# Side-chain changes in a minibinder against a staphylococcal YolD-like protein

The site on this YolD-like family protein from Staphylococcus poses a mixed chemical problem. A binder must cover exposed aromatic and aliphatic side chains, accommodate the charges beside them, and satisfy the backbone of an open strand edge. All structures here are predicted, and the outcomes are computed from them rather than measured.

Target sequence: MVLLNGVPFATIPEQYERLEQYIKDQTKIEKPILSQDQIEDINFRLSEKNSKSQKVEVQYFHDGHILSIYGSITKIDNWENTLYIKSHQNIISINLSNIYQID

Starting binder, 84 residues: DAEFMRKFHAIMRKYYAKRQELLKGKALGPQTPGKNIYIQTEAELARIEEIYRERDAELDALWREYRRRNPEAAGMSLMEFLNQ

Modelled complex:
Amino acid sequence: MVLLNGVPFATIPEQYERLEQYIKDQTKIEKPILSQDQIEDINFRLSEKNSKSQKVEVQYFHDGHILSIYGSITKIDNWENTLYIKSHQNIISINLSNIYQID
Amino acid sequence: DAEFMRKFHAIMRKYYAKRQELLKGKALGPQTPGKNIYIQTEAELARIEEIYRERDAELDALWREYRRRNPEAAGMSLMEFLNQ
Repeated sequence: MVLLNGVPFATIPEQYERLEQYIKDQTKIEKPILSQDQIEDINFRLSEKNSKSQKVEVQYFHDGHILSIYGSITKIDNWENTLYIKSHQNIISINLSNIYQID
Repeated sequence: DAEFMRKFHAIMRKYYAKRQELLKGKALGPQTPGKNIYIQTEAELARIEEIYRERDAELDALWREYRRRNPEAAGMSLMEFLNQ
């Protein structure tokens, strides 16, 4: 899994980066379909974590893979269904429809 | 009300376009990027929040005008109205 801290892997030799991308392309999955109960649980946990200013681990679908980010919710926009998470020095924006699980 | 919905969508399109211009080149995953995953700085988020404030002001003005013409919507938020 590629580390998603907002910085590309400049410390991995280019050959290893090409191999890792090839492996990722070979292991892609289709976007999971969540049940209504799963969607409601995600919404409840997001609201709870946001109201209590708790750090959150978000698993999300991106480019054929389920990836994870740990950080603090900085903004949720319900008009565009976008979650903004601060992890280290970066803000990652994720569409709510791509969230797989909140921990 | 078709006129109301046309105005609503125009506001949403206007501010979505402004946001997308700020996010140009910020998407993760150059091979098949998810359009909704971006890397930003805090300064860039602050500029997005300005866009959101302007959008919300226009939506509030539109909603007030609609409520003035439609008393049955009193006490209801725009989001609640659209989710009916």

Initially, the binder's three helices gather around target Trp79, its second helix crosses target Tyr84, and its short strand pairs with target Ile91 and Ser93. Every mutation is made in the binder, on the best design so far, called the reference.

## 1. Thr32Ile

Thr32Ile ranks far worse than the starting design. The loop threonine has no persistent target contact, and the variant cannot be placed reliably on the target, so contacts do not explain the loss.

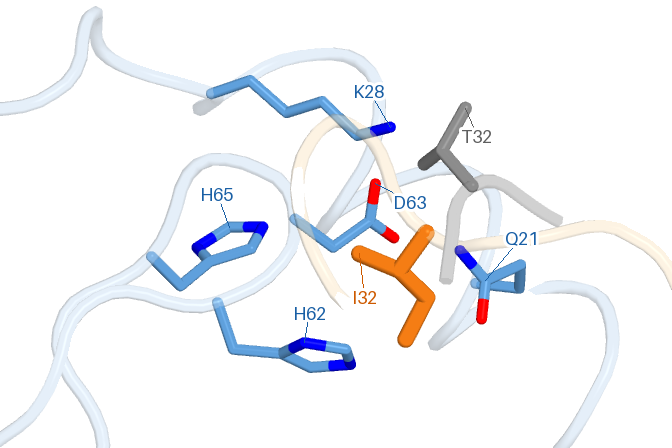
Thr32Ile overlaid on the earlier pose, with the old side chain gray, the new one orange, and target Gln21, Lys28, His62, Asp63 and His65 blue. In every panel, a dashed line is a polar contact in that particular model; the description keeps to bonds found in a majority of the models.

## 2. Gln31Glu

Predicted affinity is essentially unchanged by Gln31Glu, which is not kept. Neither side chain engages the target steadily from this loop position, so the added charge probably faces solvent.

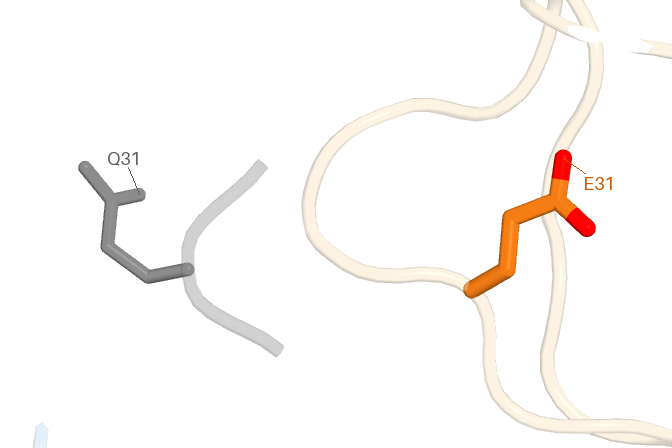
Gln31Glu, with the old binder overlaid on the new pose and no target residue near enough to draw.

## 3. Arg19Asn

Arg19Asn is expected to reduce affinity greatly. From the first helix, arginine forms a salt bridge with target Glu80 and a hydrogen bond to target Tyr84. Short, neutral asparagine probably cannot replace these links, and no dependable binding geometry emerges.

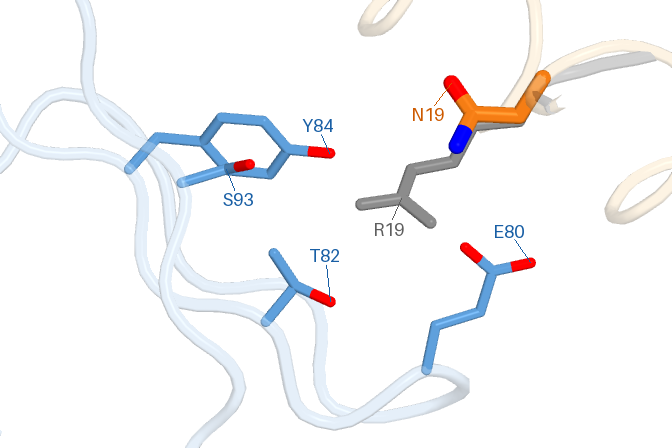
Arg19Asn overlaid on the earlier pose, beside target Glu80, Thr82, Tyr84 and Ser93.

## 4. Leu78Val

Leu78Val is computed to be strongly unfavorable. This third-helix leucine rests against target Trp79, whereas the valine variant has no well-defined placement. A shorter, beta-branched side chain may both fall short of the indole and weaken the helix.

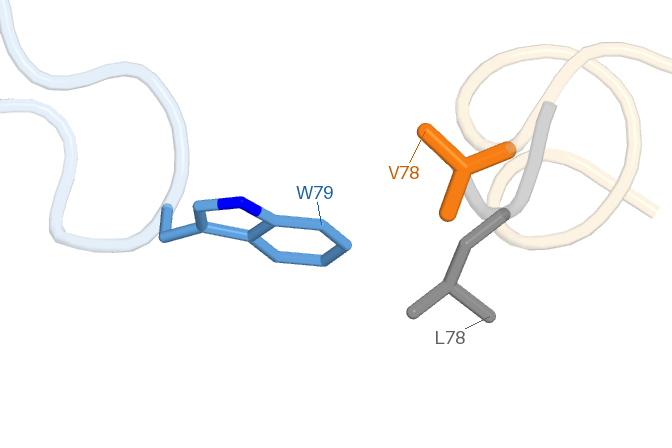
Leu78Val superimposed on the earlier pose, near target Trp79.

## 5. Met79Gln

With Met79Gln, predicted affinity is much lower. The binder's third-helix methionine lies against target Asn78 and Trp79, and replacing it leaves the complex uncertain. Glutamine has similar length, suggesting that its polar amide is a poor cover for the indole.

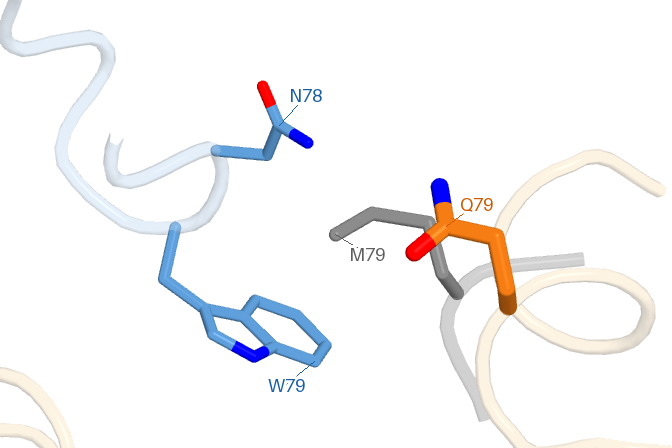
Met79Gln overlaid on the earlier pose, beside target Asn78 and Trp79.

## 6. Arg55Lys

Arg55Lys ranks far lower. The second-helix arginine pairs with the charge of target Asp77 while lying against target Trp79. Lysine keeps the charge but yields no reliable arrangement, perhaps because only the flat guanidinium serves carboxylate and ring together.

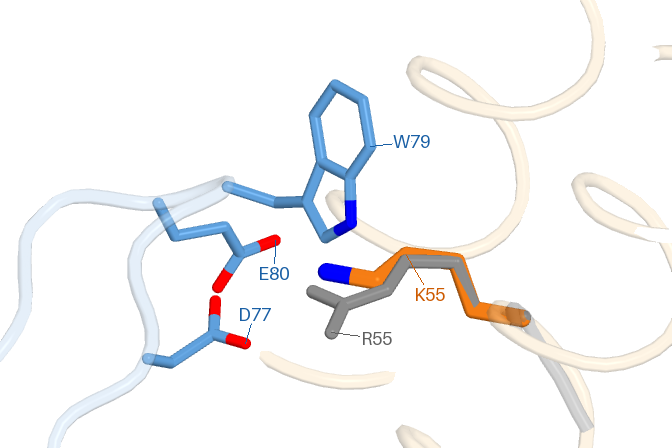
Arg55Lys superimposed on the earlier pose, near target Asp77, Trp79 and Glu80.

## 7. Met79Val

Met79Val is expected to reduce affinity sharply. Methionine's packing against target Asn78 and Trp79 again gives way to an uncertain complex. Together with step 5, this suggests that the position needs both reach and nonpolar character.

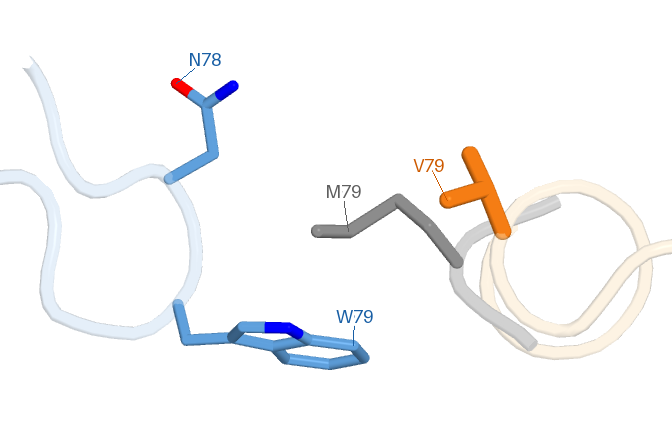
Met79Val overlaid on the earlier pose, with target Asn78 and Trp79.

## 8. Leu59Ile

Leu59Ile ranks much worse. Leucine touches target Trp79 from the second helix, but its isomer produces no trustworthy placement. Since size and hydrophobicity barely change, the likely cause is branching nearer the backbone.

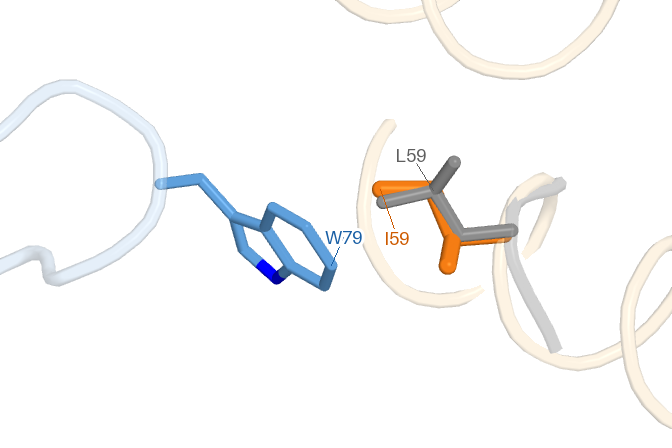
Leu59Ile superimposed on the earlier pose, beside target Trp79.

## 9. Leu59Tyr

Leu59Tyr is computed to be highly unfavorable, so the starting design remains the reference. Leucine's contact with target Trp79 is replaced by no well-defined binding mode. The phenol may be too bulky, and both substitutions here point to a requirement for leucine's shape.

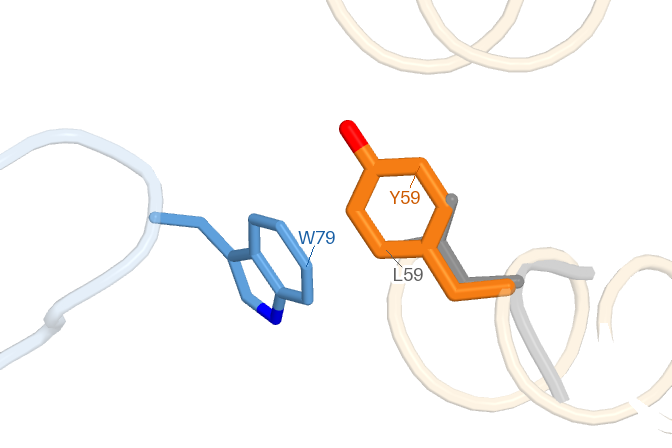
Leu59Tyr overlaid on the earlier pose, near target Trp79.

## 10. Lys35Glu

Lys35Glu ranks better and becomes the reference. The loop lysine has no lasting partner, whereas glutamate lies against target Phe61 and makes a backbone hydrogen bond to target His62. Binder Gly34 gains a backbone hydrogen bond to target Asn98, although binder Arg19 loses its salt bridge with target Glu80. Reversing the charge may let the loop settle closer to the target.

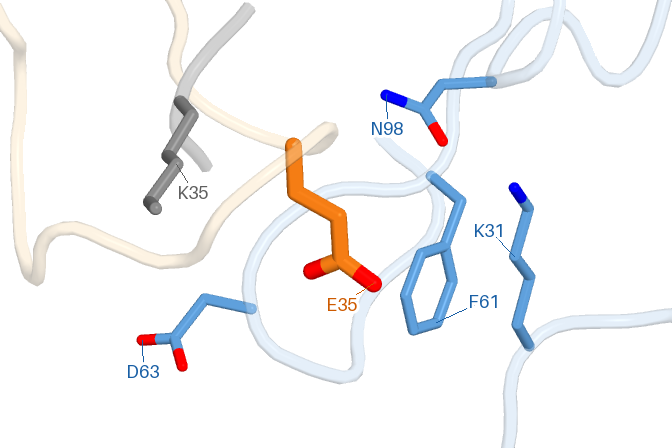
Lys35Glu, with the old binder overlaid on the new pose, near target Lys31, Phe61, Asp63 and Asn98.

## 11. Gln40Ile

Gln40Ile is expected to enhance affinity and is carried forward. This strand position keeps its backbone pairing with target Ile91 and now also nestles against target Tyr84 and Ile91, plausibly burying more nonpolar surface. The salt bridge from binder Arg19 returns, while binder Glu35 trades its bond to target His62 for contact with target Asn98.

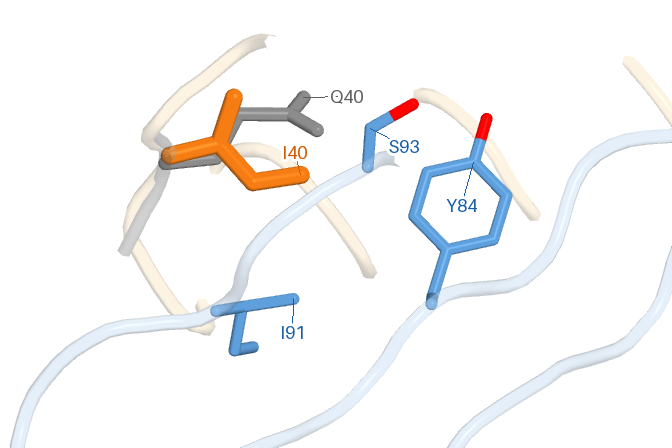
Gln40Ile with target Tyr84, Ile91 and Ser93.

## 12. Asp56Tyr

Predicted affinity is lower with Asp56Tyr, which is discarded. The second-helix aspartate only grazes target Trp79, and tyrosine finds no steady partner. The cost may be indirect: among other shifts, binder Ile39 loses contact with target Ile92, while binder Arg55 gains a salt bridge with target Glu80.

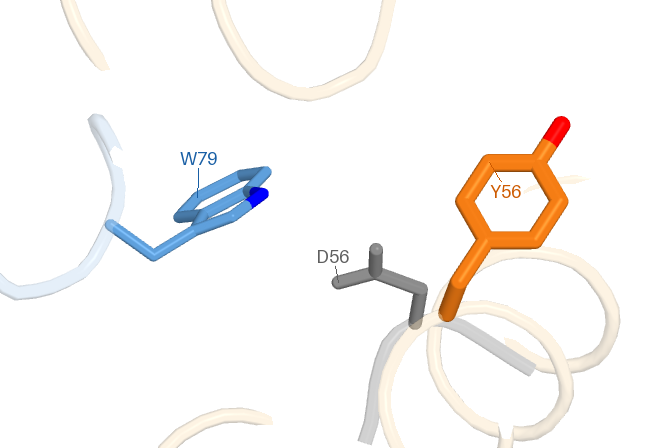
Asp56Tyr beside target Trp79.

## 13. Glu35His + Leu45Glu

Glu35His + Leu45Glu ranks far lower than the reference. In the loop, glutamate's contact with target Asn98 fades to histidine's light brush with target Ser97 and Asn98. In the second helix, position 45 keeps target Ile91 but exchanges packing against target Tyr84 for a hydrogen bond to target Thr74. A carboxylate on this nonpolar patch is plausibly costly, but neither mutation is tested alone.

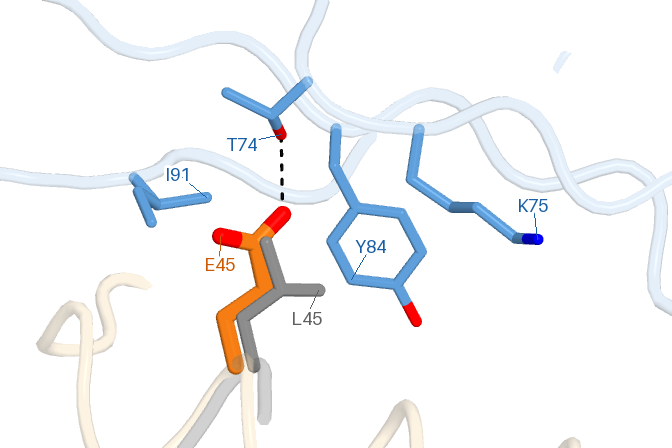
Leu45Glu with target Thr74, Lys75, Tyr84 and Ile91.

## 14. Ile39Gln

Ile39Gln is computed to be roughly neutral and is not retained. Both side chains lie along target Asn90 and Ile92, and neighboring binder Tyr38 gains a backbone hydrogen bond to target Ser93. This strand position may be exposed enough to tolerate a polar tip.

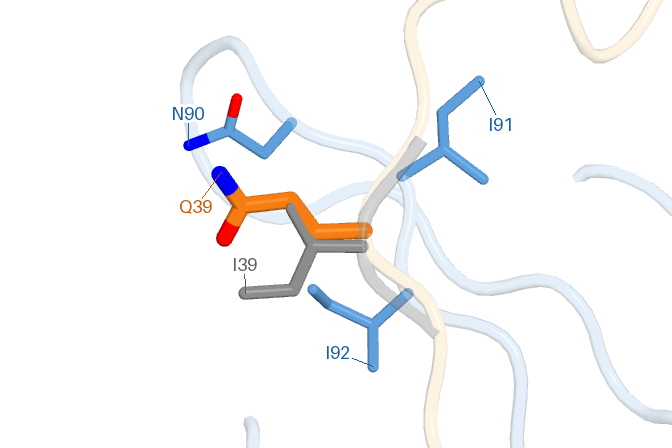
Ile39Gln beside target Asn90, Ile91 and Ile92.

## 15. Ile48Met

Ile48Met ranks about level with the reference, which stands. The second-helix isoleucine sits against target Tyr84, which methionine only skims. Binder Arg19 gives up its salt bridge and its bond to target Tyr84, instead touching target Glu80 and hydrogen bonding to target Thr82, which may compensate.

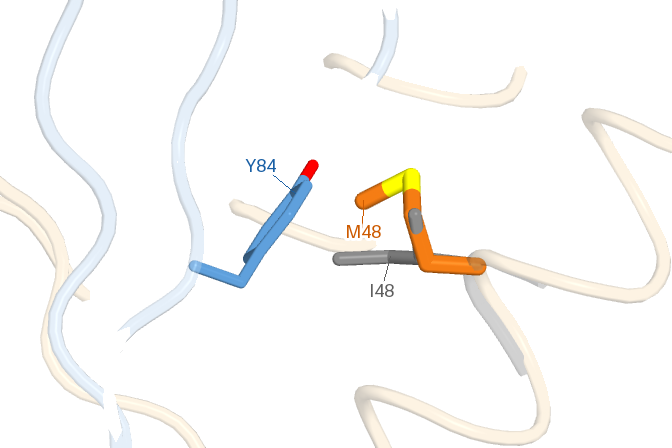
Ile48Met near target Tyr84.

## 16. Ile39Met + Arg55Phe

Ile39Met + Arg55Phe is expected to reduce affinity greatly. Methionine preserves the contacts with target Asn90 and Ile92. Phenylalanine still meets target Trp79 but cannot form arginine's salt bridge with target Asp77. The binder shifts, and its Tyr52 no longer hydrogen bonds to target Tyr84. Steps 6 and 14 make the missing arginine the likelier cause, without isolating it.

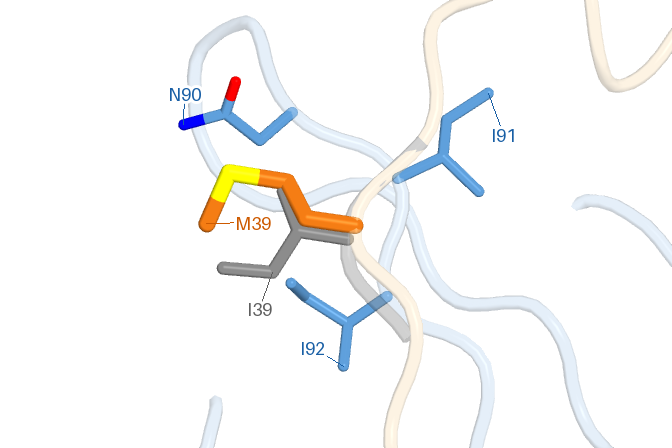
Ile39Met with target Asn90, Ile91 and Ile92.

## 17. Ile37Leu + Ile39Val

Predicted affinity hardly moves with Ile37Leu + Ile39Val, and neither is kept. Loop position 37 stays against target Tyr60 and His62 while switching from target Ile94 to Ile92. Valine maintains the contacts with target Asn90 and Ile92. These aliphatic exchanges appear to preserve similar coverage.

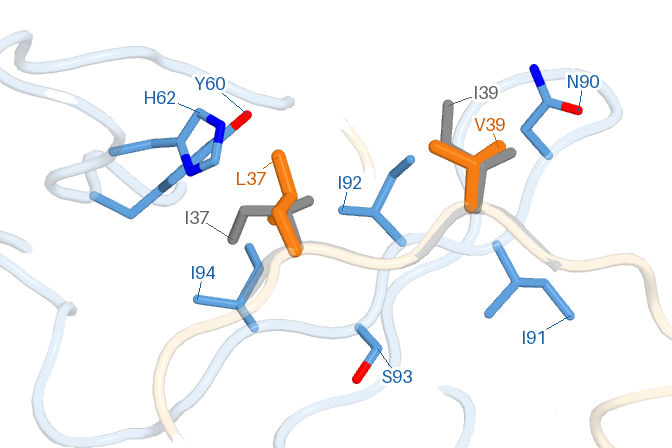
Ile37Leu + Ile39Val with target Tyr60, His62 and Asn90 through Ile94.

## 18. Thr32Ile + Ile37Val

Thr32Ile + Ile37Val ranks higher and becomes the reference. Unlike threonine, binder Ile32 reaches target Asp63, while Val37 keeps target Tyr60 and His62 but releases target Ile94. Binder Glu35 leaves target Asn98, regains its backbone hydrogen bond to target His62, and bonds to the backbone of target Asp63. Thr32Ile alone ranks far worse in step 1, so its effect probably depends on the surrounding loop. Neither mutation can be credited separately.

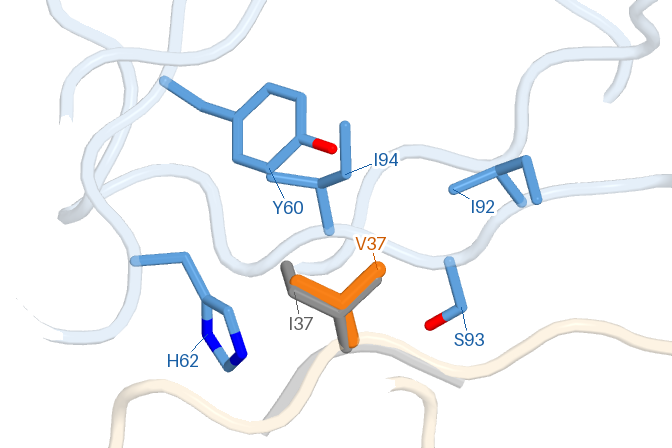
Ile37Val with target Tyr60, His62, Ile92, Ser93 and Ile94.

## The resulting design

The best design carries Thr32Ile + Lys35Glu + Ile37Val + Gln40Ile. It ranks far better than the start, and its interface is predicted with confidence.

Final sequence: DAEFMRKFHAIMRKYYAKRQELLKGKALGPQIPGENVYIITEAELARIEEIYRERDAELDALWREYRRRNPEAAGMSLMEFLNQ

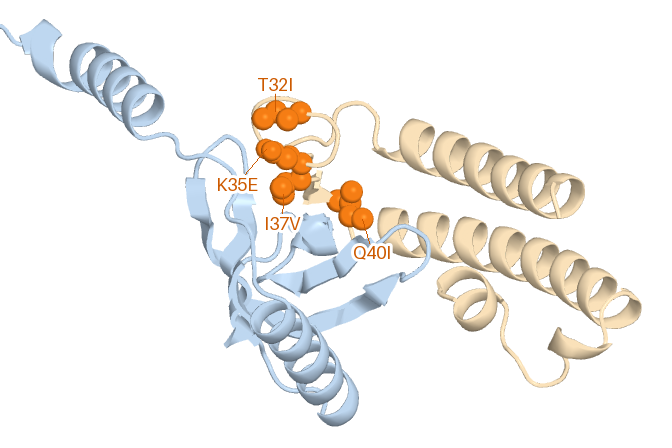
The final complex, with the target pale blue, the binder pale orange, and side chains that differ from the start as orange spheres.

## What this target wants from a binder

The predictions favor a closely fitted nonpolar pocket for target Trp79, built from binder Phe8, Met12, Leu59, Leu78, Met79 and Leu82. Beside it, they favor arginines at binder positions 55 and 19, paired with target Asp77 and Glu80.

Along the target's strand edge, the preferred models pair the backbones of binder residues 38 and 40 with target Ser93 and Ile91. Binder Ile40, Leu45, Ile48 and Tyr52 cover target Tyr84. In the binder's loop, they favor Glu35 and, with it, the combination of Ile32 and Val37, together meeting target Tyr60 through Asp63. Binder position 39 tolerates polar or aliphatic residues, and position 48 accepts methionine.

The predictions argue against replacing either arginine, or making the tested pocket residues shorter, beta-branched, bulkier or polar. They also disfavor tyrosine at binder position 56 and, less certainly, a negative charge at position 45.